# Editing an antibody Fv against a single-stranded DNA-binding protein

The target, a single-stranded DNA-binding protein: MKITITSQHVNEKHWEKQGRSGIIRTQEASAETPKFRQTVRLDLGKEPPYENGVYEYNLEDNVAVNRYGDFELPRKPTLVRVDKPAQGVQQPPKAA

The starting antibody Fv: VH: QVQLVQSGAEVKKPGSSVKVSCKASGYDFTEYDIHWVRQAPGQGLEWIGWIDPFYDDFEYNEKFKGKATITADESTNTAYMELSSLRSEDTAVYYCARDSLLYAFAYWGQGTLVTVSS VL: DIQMTQSPSTLSASVGDRVTITCRSSQSYSYSNGYVVIEWYQQKPGKAPKLLIYKVSNLQSGVPARFSGSGSGTEFTLTISSLQPDDFATYYCFQEYDKVYTFGQGTKVEVK

The predicted pose of the binder on its target:
Amino acid sequence: MKITITSQHVNEKHWEKQGRSGIIRTQEASAETPKFRQTVRLDLGKEPPYENGVYEYNLEDNVAVNRYGDFELPRKPTLVRVDKPAQGVQQPPKAA
Amino acid sequence: QVQLVQSGAEVKKPGSSVKVSCKASGYDFTEYDIHWVRQAPGQGLEWIGWIDPFYDDFEYNEKFKGKATITADESTNTAYMELSSLRSEDTAVYYCARDSLLYAFAYWGQGTLVTVSS
Amino acid sequence: DIQMTQSPSTLSASVGDRVTITCRSSQSYSYSNGYVVIEWYQQKPGKAPKLLIYKVSNLQSGVPARFSGSGSGTEFTLTISSLQPDDFATYYCFQEYDKVYTFGQGTKVEVK
Repeated sequence: MKITITSQHVNEKHWEKQGRSGIIRTQEASAETPKFRQTVRLDLGKEPPYENGVYEYNLEDNVAVNRYGDFELPRKPTLVRVDKPAQGVQQPPKAA
Repeated sequence: QVQLVQSGAEVKKPGSSVKVSCKASGYDFTEYDIHWVRQAPGQGLEWIGWIDPFYDDFEYNEKFKGKATITADESTNTAYMELSSLRSEDTAVYYCARDSLLYAFAYWGQGTLVTVSS
Repeated sequence: DIQMTQSPSTLSASVGDRVTITCRSSQSYSYSNGYVVIEWYQQKPGKAPKLLIYKVSNLQSGVPARFSGSGSGTEFTLTISSLQPDDFATYYCFQEYDKVYTFGQGTKVEVK
């Protein structure tokens, strides 16, 4: 799946729970397959936005099966930049 | 090489508070929840609550709402649990534990003994 | 809330014995696909608990094959086929459902 990022804008959504508060930070991207092209939101946590560019999202590199037997995608996707010479994975590996 | 290293034993007076730390290493701190589990002397394990460092989301066992406050500091890869208004029945070993994709408590800290005495 | 009851609370056994520990939940807690989050932990004095079994019957890596888990519905068992000296410890069952986390009260396995 191709991910295209064209903006450094960070969307912030405030939440409040039991007298505490926080911010969900997201970045818009375009996700494209042969069947669709849609705007998606990338969860940033507390990290800076992804650089503008074109990335590959490999489903088998990202999908897992959780303890409930559900397919689960990670909150931080593994994106590989493809509009420049090969670069490192932006997400650190999970501990075994 | 996942490690959870907890702060040292504490001796506290009734009515005071204590803050136990749990420093995580060997993984991306924001990918997994940190849980806190209590074990009173000669007693079983009790789940206290969890913190999600990615969203700063949290939940508590109803028994510990108002007693425990669980927080995380991503800049130091450290989770904290603060116990307020300490009483003698709060004397216990407190464990932090990390979940995983497959199991609830994959990795455990060494435990922190909190003793509350007059 | 999930209630978990272990039996027996204390078990005296000799090396080589077959040991069975039972855990009963207050009701049947399964996800829509039939998955049940039942785990078994071992704890020795002065040490943190150690995971033995996850998802009812799956043996954790590095755990000896003499340990096994079984059960369904409201009743689950941990079995040690031939007790070894390293197996004298306290054992806890655990259940998670809908982000509620509950341990059984524990079973102490001690030398006879």

Residues are numbered sequentially along each chain. Antibody residues are marked heavy or light, and unmarked residues belong to the target.

The site was rich in positive charge. Heavy CDR-H1 and CDR-H2 met Arg75 and Lys76, with CDR-H2 extending across Asp43 and Lys46 to the strand carrying Trp15 and Lys17. CDR-H3 and the light chain surrounded the Arg67–Tyr68 loop. Every structure and binding outcome described here was computed, not measured.

## The heavy-chain loops

Design 1 made heavy E31Q in CDR-H1, where the glutamate had only grazed Arg75 and Lys76. Predicted binding was essentially unchanged, and the start remained the running best. The glutamine hydrogen-bonded to the backbone of both residues, but heavy Thr30 lost its bond to Lys76, perhaps an even trade.

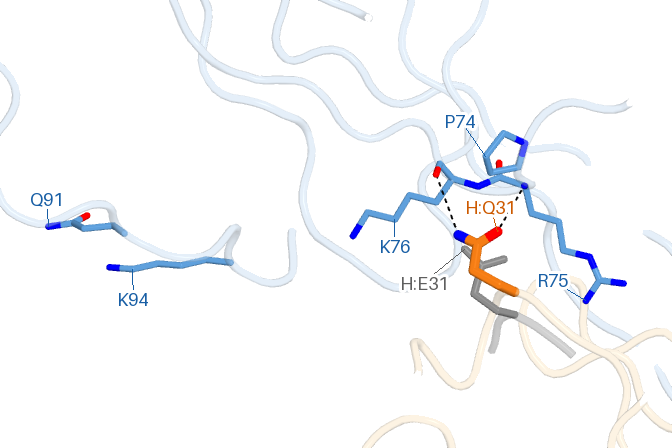
Heavy E31Q near Arg75 and Lys76, with the old side chain gray, the new one orange and target residues blue. Each close-up shows one of several predicted models, with close polar atoms joined by dashes; only those that persist from model to model count as bonds in the text.

Design 2 tried heavy L102Y in CDR-H3, replacing a leucine in light contact with Val65 and Arg67. Predicted affinity fell sharply. No reliable pose emerged, so the contacts offered no explanation.

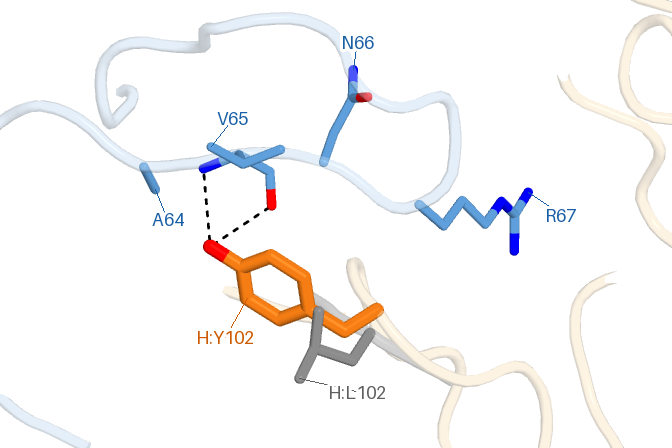
Heavy L102Y beside target residues Ala64 to Arg67.

Design 3 combined heavy F54M + D56L + Y103F. Heavy Phe54 had lain against Asp43, Leu44, Gly45, Arg75 and Lys76, heavy Asp56 had paired with Lys46, and heavy Tyr103 had brushed Arg67. The modelled interaction got weaker. The methionine missed Leu44 and the leucine exchanged the salt bridge for contact with Trp15, losses that probably outweighed a new backbone hydrogen bond from heavy Phe103 to Arg67.

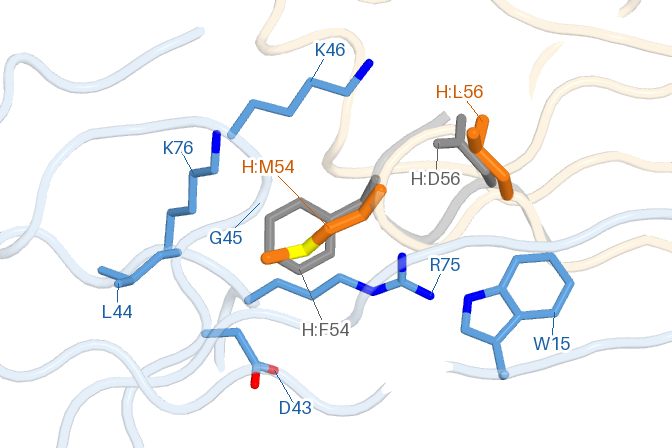
Heavy F54M + D56L with Trp15, Asp43 to Lys46, Arg75 and Lys76.

## CDR-L1 and the Tyr68 loop

Design 4 introduced light Y31R, where the tyrosine had rested on Tyr68. Predicted affinity rose, making this the running best. The arginine kept that packing, hydrogen-bonded to the Tyr68 backbone and formed a salt bridge with Asp70. Its long, positively charged side chain apparently suited this acidic spot on a largely basic site.

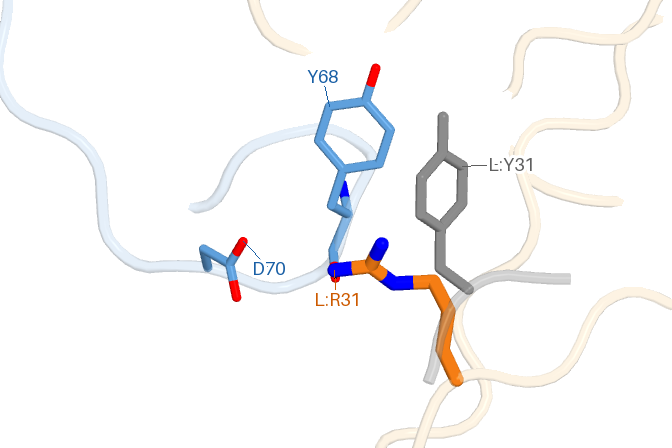
Light Y31R with Tyr68 and Asp70.

## The base of CDR-H2

Design 5 placed heavy I51Y at a position that only skimmed Arg20. Predicted binding stayed about level, and the edit was not kept. The tyrosine engaged Arg20 no more closely, and gains in packing elsewhere came with losses, including the salt bridge from heavy Asp33 to Arg75.

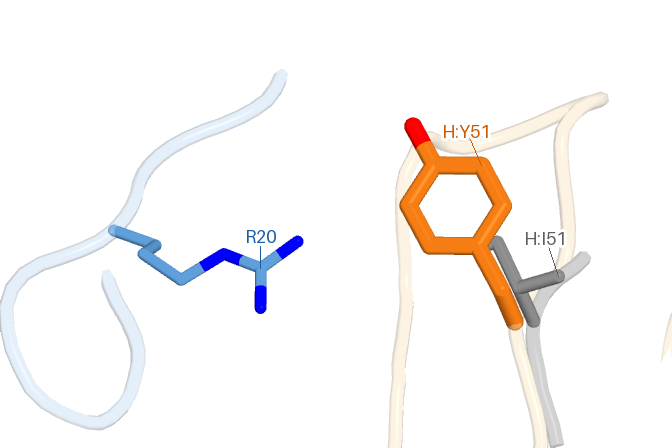
Heavy I51Y near Arg20.

Design 6 changed the same isoleucine with heavy I51P. This edit was expected to reduce affinity greatly, and it yielded no dependable pose. Proline lacks a backbone NH and restricts the chain, so it may have distorted the support for CDR-H2 in a way tyrosine did not.

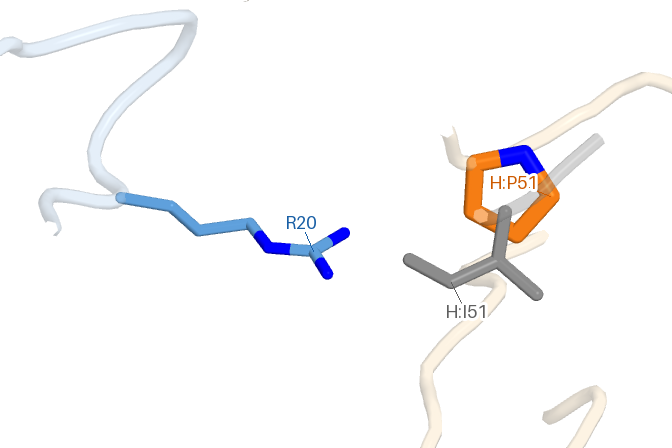
Heavy I51P near Arg20, with the variant laid onto the earlier design's pose.

## Both chains around Arg67 and Arg75

Design 7 paired heavy E31Q + light Y35F. The glutamate had sat loosely by Pro74, Arg75 and Lys76, while the tyrosine had covered Arg67, Tyr68 and Gly69. Predicted binding improved, and both edits entered the running best. The glutamine bonded to the Arg75 backbone, the phenylalanine stayed on Tyr68 and Gly69, and heavy Glu59 gained a hydrogen bond to Gln18. The earlier neutrality of heavy E31Q hinted that removing the hydroxyl mattered, but light Y35F was never tested alone.

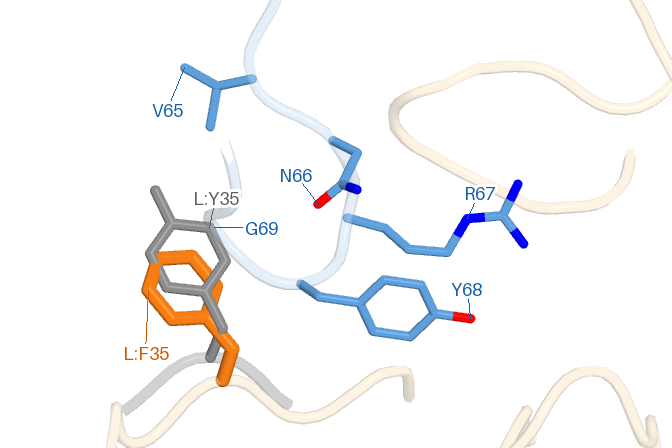
Light Y35F beside target residues Val65 to Gly69.

Design 8 brought together heavy L102Y + light Q60L + light Y101F. Heavy Leu102 had grazed Val65 and Arg67, light Tyr101 had grazed Arg67, and light Gln60 had made no lasting contact. The modelled interaction got stronger, and all three were carried forward. The new side chains still touched little or nothing, but salt bridges appeared from light Glu96 to Arg67 and from heavy Glu59 to Lys17, and light Phe35 packed against Val65. The benefit was probably indirect and could not be assigned to one edit. Given design 2, the effect of heavy L102Y seemed to depend on the surrounding sequence.

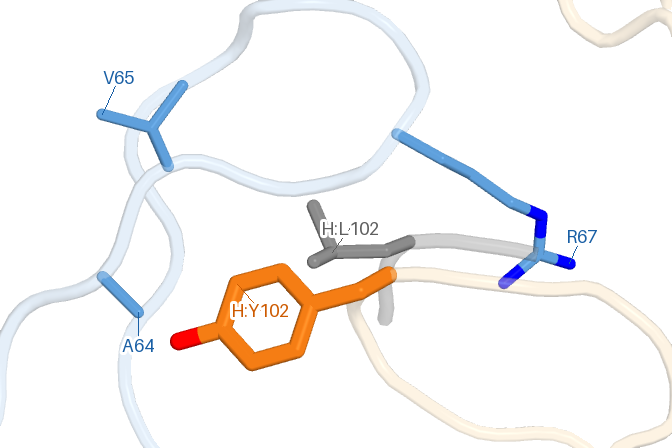
Heavy L102Y with Ala64, Val65 and Arg67.

## CDR-H3 and the CDR-H2 surface

Design 9 carried heavy L101F + light K99I. Heavy Leu101 had made a backbone-to-backbone hydrogen bond with Arg67 and leaned on Glu72, whereas light Lys99 had no persistent partner. Predicted affinity dropped steeply. The phenylalanine kept both contacts and added Ala64, and the isoleucine stayed clear of the target. Heavy Glu59 lost its bond to Gln18, but that hardly explained so large a fall.

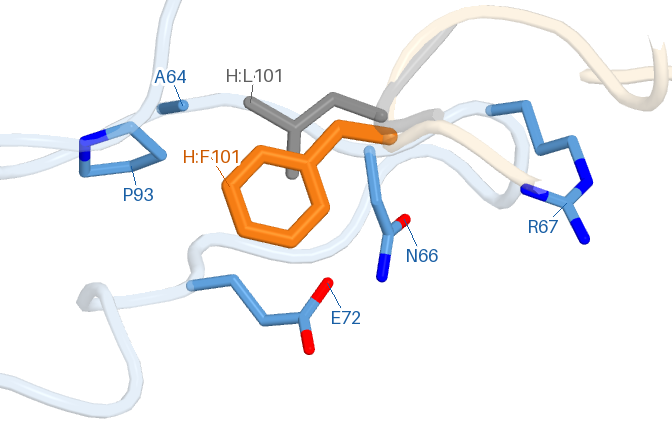
Heavy L101F with Ala64, Asn66, Arg67 and Glu72.

Design 10 made heavy D33R + P53Y + L101N. The aspartate had formed a salt bridge with Arg75, the proline had brushed Lys46 and Arg75, and the leucine had engaged Arg67 and Glu72. Predicted binding was severely reduced, with no trustworthy pose. Placing arginine opposite Arg75 plausibly turned attraction into repulsion, although either other edit could have contributed.

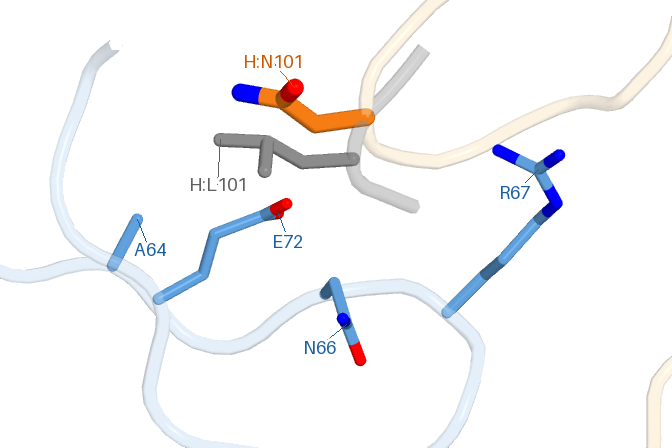
Heavy L101N with Ala64, Asn66, Arg67 and Glu72.

Design 11 tested heavy F54L + D99E + S100M, altering the ring that spanned Asp43 to Gly45, Arg75 and Lys76, along with a salt bridge and a backbone hydrogen bond to Arg67. The set was predicted to diminish binding strongly. The leucine no longer reached Asp43 or Leu44, and both bonds to Arg67 disappeared. Glutamate kept the charge of aspartate, but its extra carbon may have misplaced the carboxylate.

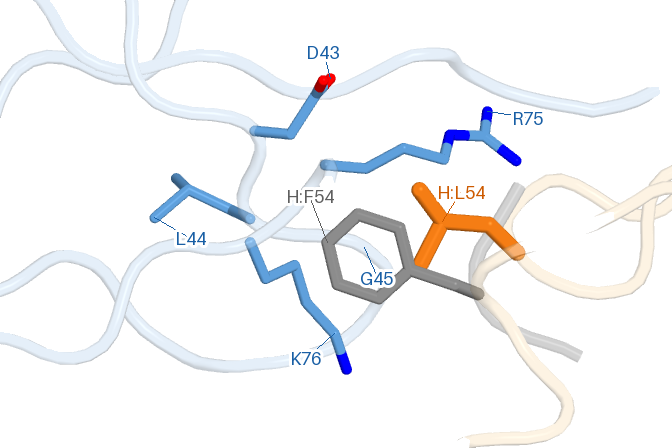
Heavy F54L with Asp43, Leu44, Gly45, Arg75 and Lys76.

Design 12 joined heavy D56G + L101Q + Y102P. The aspartate had contacted Trp15 and Lys46, the leucine Arg67 and Glu72, and the tyrosine, faintly, Ala64, Val65 and Arg67. The modelled interaction became much weaker. Glycine gave up the Lys46 salt bridge, and the glutamine left Glu72 for Asn66 and Arg67. The proline may have reshaped CDR-H3, since heavy Ser100 also lost its backbone bond to Arg67.

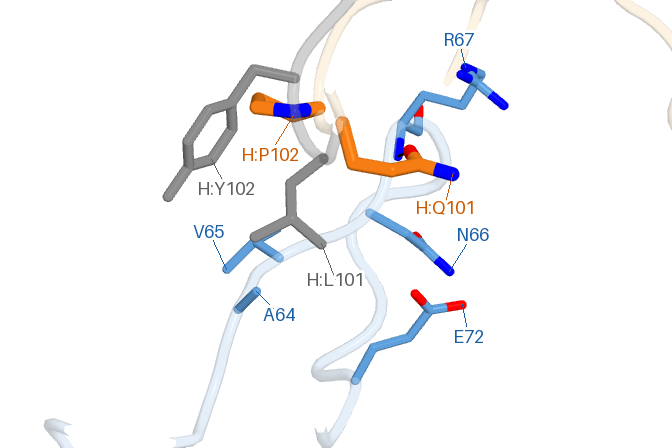
Heavy L101Q + Y102P with Ala64 to Arg67 and Glu72.

Design 13 used heavy F54Q + L101K, replacing the ring between Asp43 and Arg75 and the leucine against Glu72. Predicted affinity fell a long way. The glutamine retained only a slight touch on Lys76, while the lysine kept the backbone link to Arg67 but did not pair with Glu72. Heavy Asp28, Thr30 and Gln31 all lost bonds to Arg75 or Lys76, suggesting that the ring had helped seat neighbouring CDR-H1.

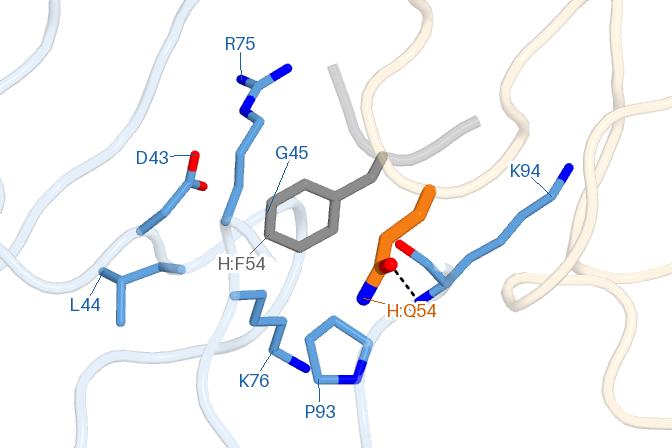
Heavy F54Q with Asp43 to Gly45, Arg75 and Lys76.

Design 14 combined heavy L101K + light R31T, changing that leucine and the arginine bonded to the Tyr68 backbone. The pair was expected to reduce affinity. The threonine made no stable contact, probably being too short. The lysine again lost the Glu72 packing and here lay near Arg75, where like charges would repel.

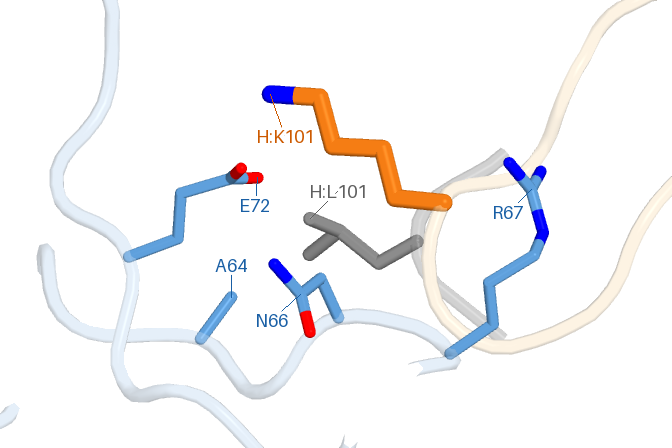
Heavy L101K with Ala64, Asn66, Arg67 and Glu72.

Design 15 made heavy F54H + D56Q, at the broadly packed phenylalanine and the aspartate touching Trp15 and Lys46. Predicted binding was greatly reduced. The histidine hydrogen-bonded to Asp43 but covered only Asp43 and Arg75, and heavy Tyr55 lost its own bond to Asp43. Lys46 lost its salt bridges to both heavy position 56 and heavy Glu74. Neutral polar groups seemed poor substitutes for broad packing and paired charges.

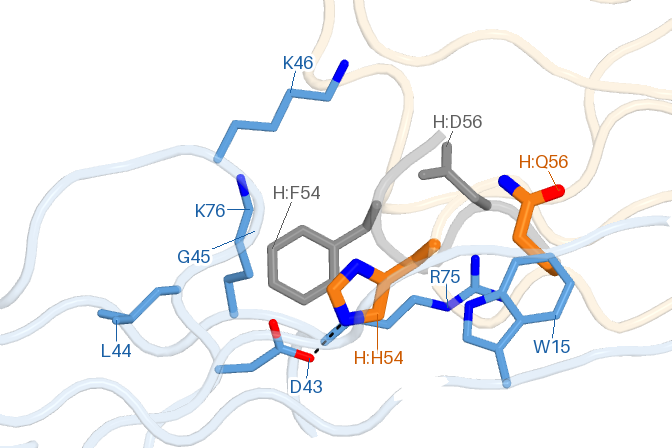
Heavy F54H + D56Q with Trp15, Asp43 to Lys46, Arg75 and Lys76.

Design 16 introduced heavy S100W + L101E, where both residues had bonded to Arg67 through their backbones and the leucine had also touched Glu72. The modelled interaction weakened markedly. The backbone bonds survived, but the Glu72 packing vanished, as did the contacts of heavy Glu59 with Lys17 and light Phe35 with Val65. A negative charge near Glu72, the bulk of tryptophan, or both may have been responsible.

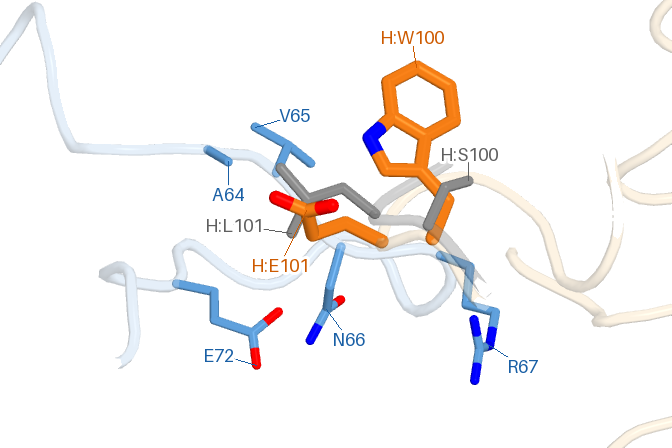
Heavy S100W + L101E with Ala64 to Arg67 and Glu72.

Design 17 made heavy Y55L, replacing a tyrosine that had packed against Ile24 and Asp43 and hydrogen-bonded to the latter. Predicted affinity held roughly steady, and the running best stood. The leucine kept only the Asp43 packing, while heavy Thr30 regained its bond to Lys76, possibly in compensation.

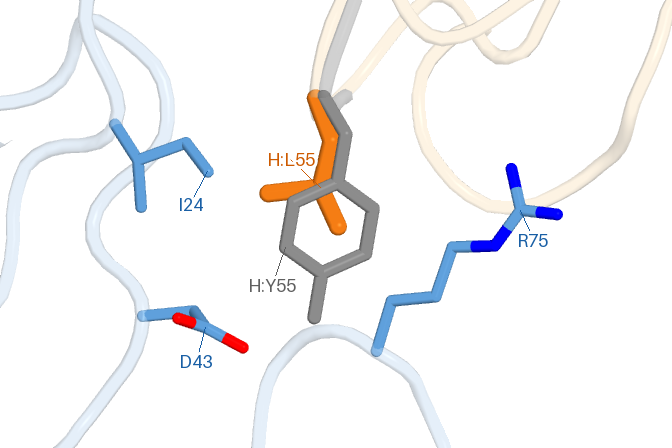
Heavy Y55L with Ile24, Asp43 and Arg75.

## The interface as a whole

Design 8 was the best overall, carrying heavy E31Q + L102Y and light Y31R + Y35F + Q60L + Y101F. Its predicted binding was far stronger than that of the start, with moderate confidence in the modelled interface.

Its sequence: VH: QVQLVQSGAEVKKPGSSVKVSCKASGYDFTQYDIHWVRQAPGQGLEWIGWIDPFYDDFEYNEKFKGKATITADESTNTAYMELSSLRSEDTAVYYCARDSLYYAFAYWGQGTLVTVSS VL: DIQMTQSPSTLSASVGDRVTITCRSSQSYSRSNGFVVIEWYQQKPGKAPKLLIYKVSNLLSGVPARFSGSGSGTEFTLTISSLQPDDFATYYCFQEYDKVFTFGQGTKVEVK

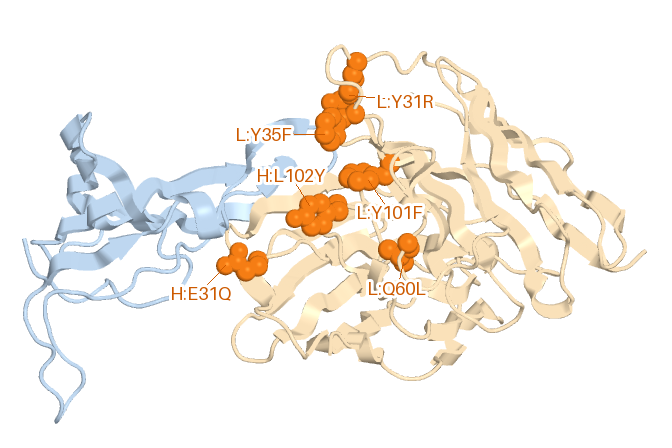
The final complex, with the target pale blue, the binder pale orange and side chains that differ from the start shown as orange spheres.

The predictions favored acidic side chains facing the target's positive charges: heavy Asp28 at Lys76, heavy Asp33 and Asp52 at Arg75, heavy Asp56 and Glu74 at Lys46, heavy Asp57 and Glu59 at Lys17, and heavy Asp99 and light Glu96 at Arg67. Arginine was preferred at light position 31, where it held the Tyr68 backbone, although its Asp70 salt bridge did not persist in the final model.

Hydrophobic packing came from heavy Phe54 between Asp43 and Lys76, heavy Phe58 over Trp15 and Lys17, heavy Leu101 against Glu72, and light Phe35 and Val37 on the Tyr68 loop. Heavy position 55 tolerated either tyrosine or leucine.

The predictions argued against proline at heavy position 51. Every design that replaced heavy Phe54, Asp56 or Leu101, or enlarged heavy Ser100, also lost predicted affinity. Those edits always came in combinations, so the case for preserving each residue rested on a repeated pattern rather than an isolated test.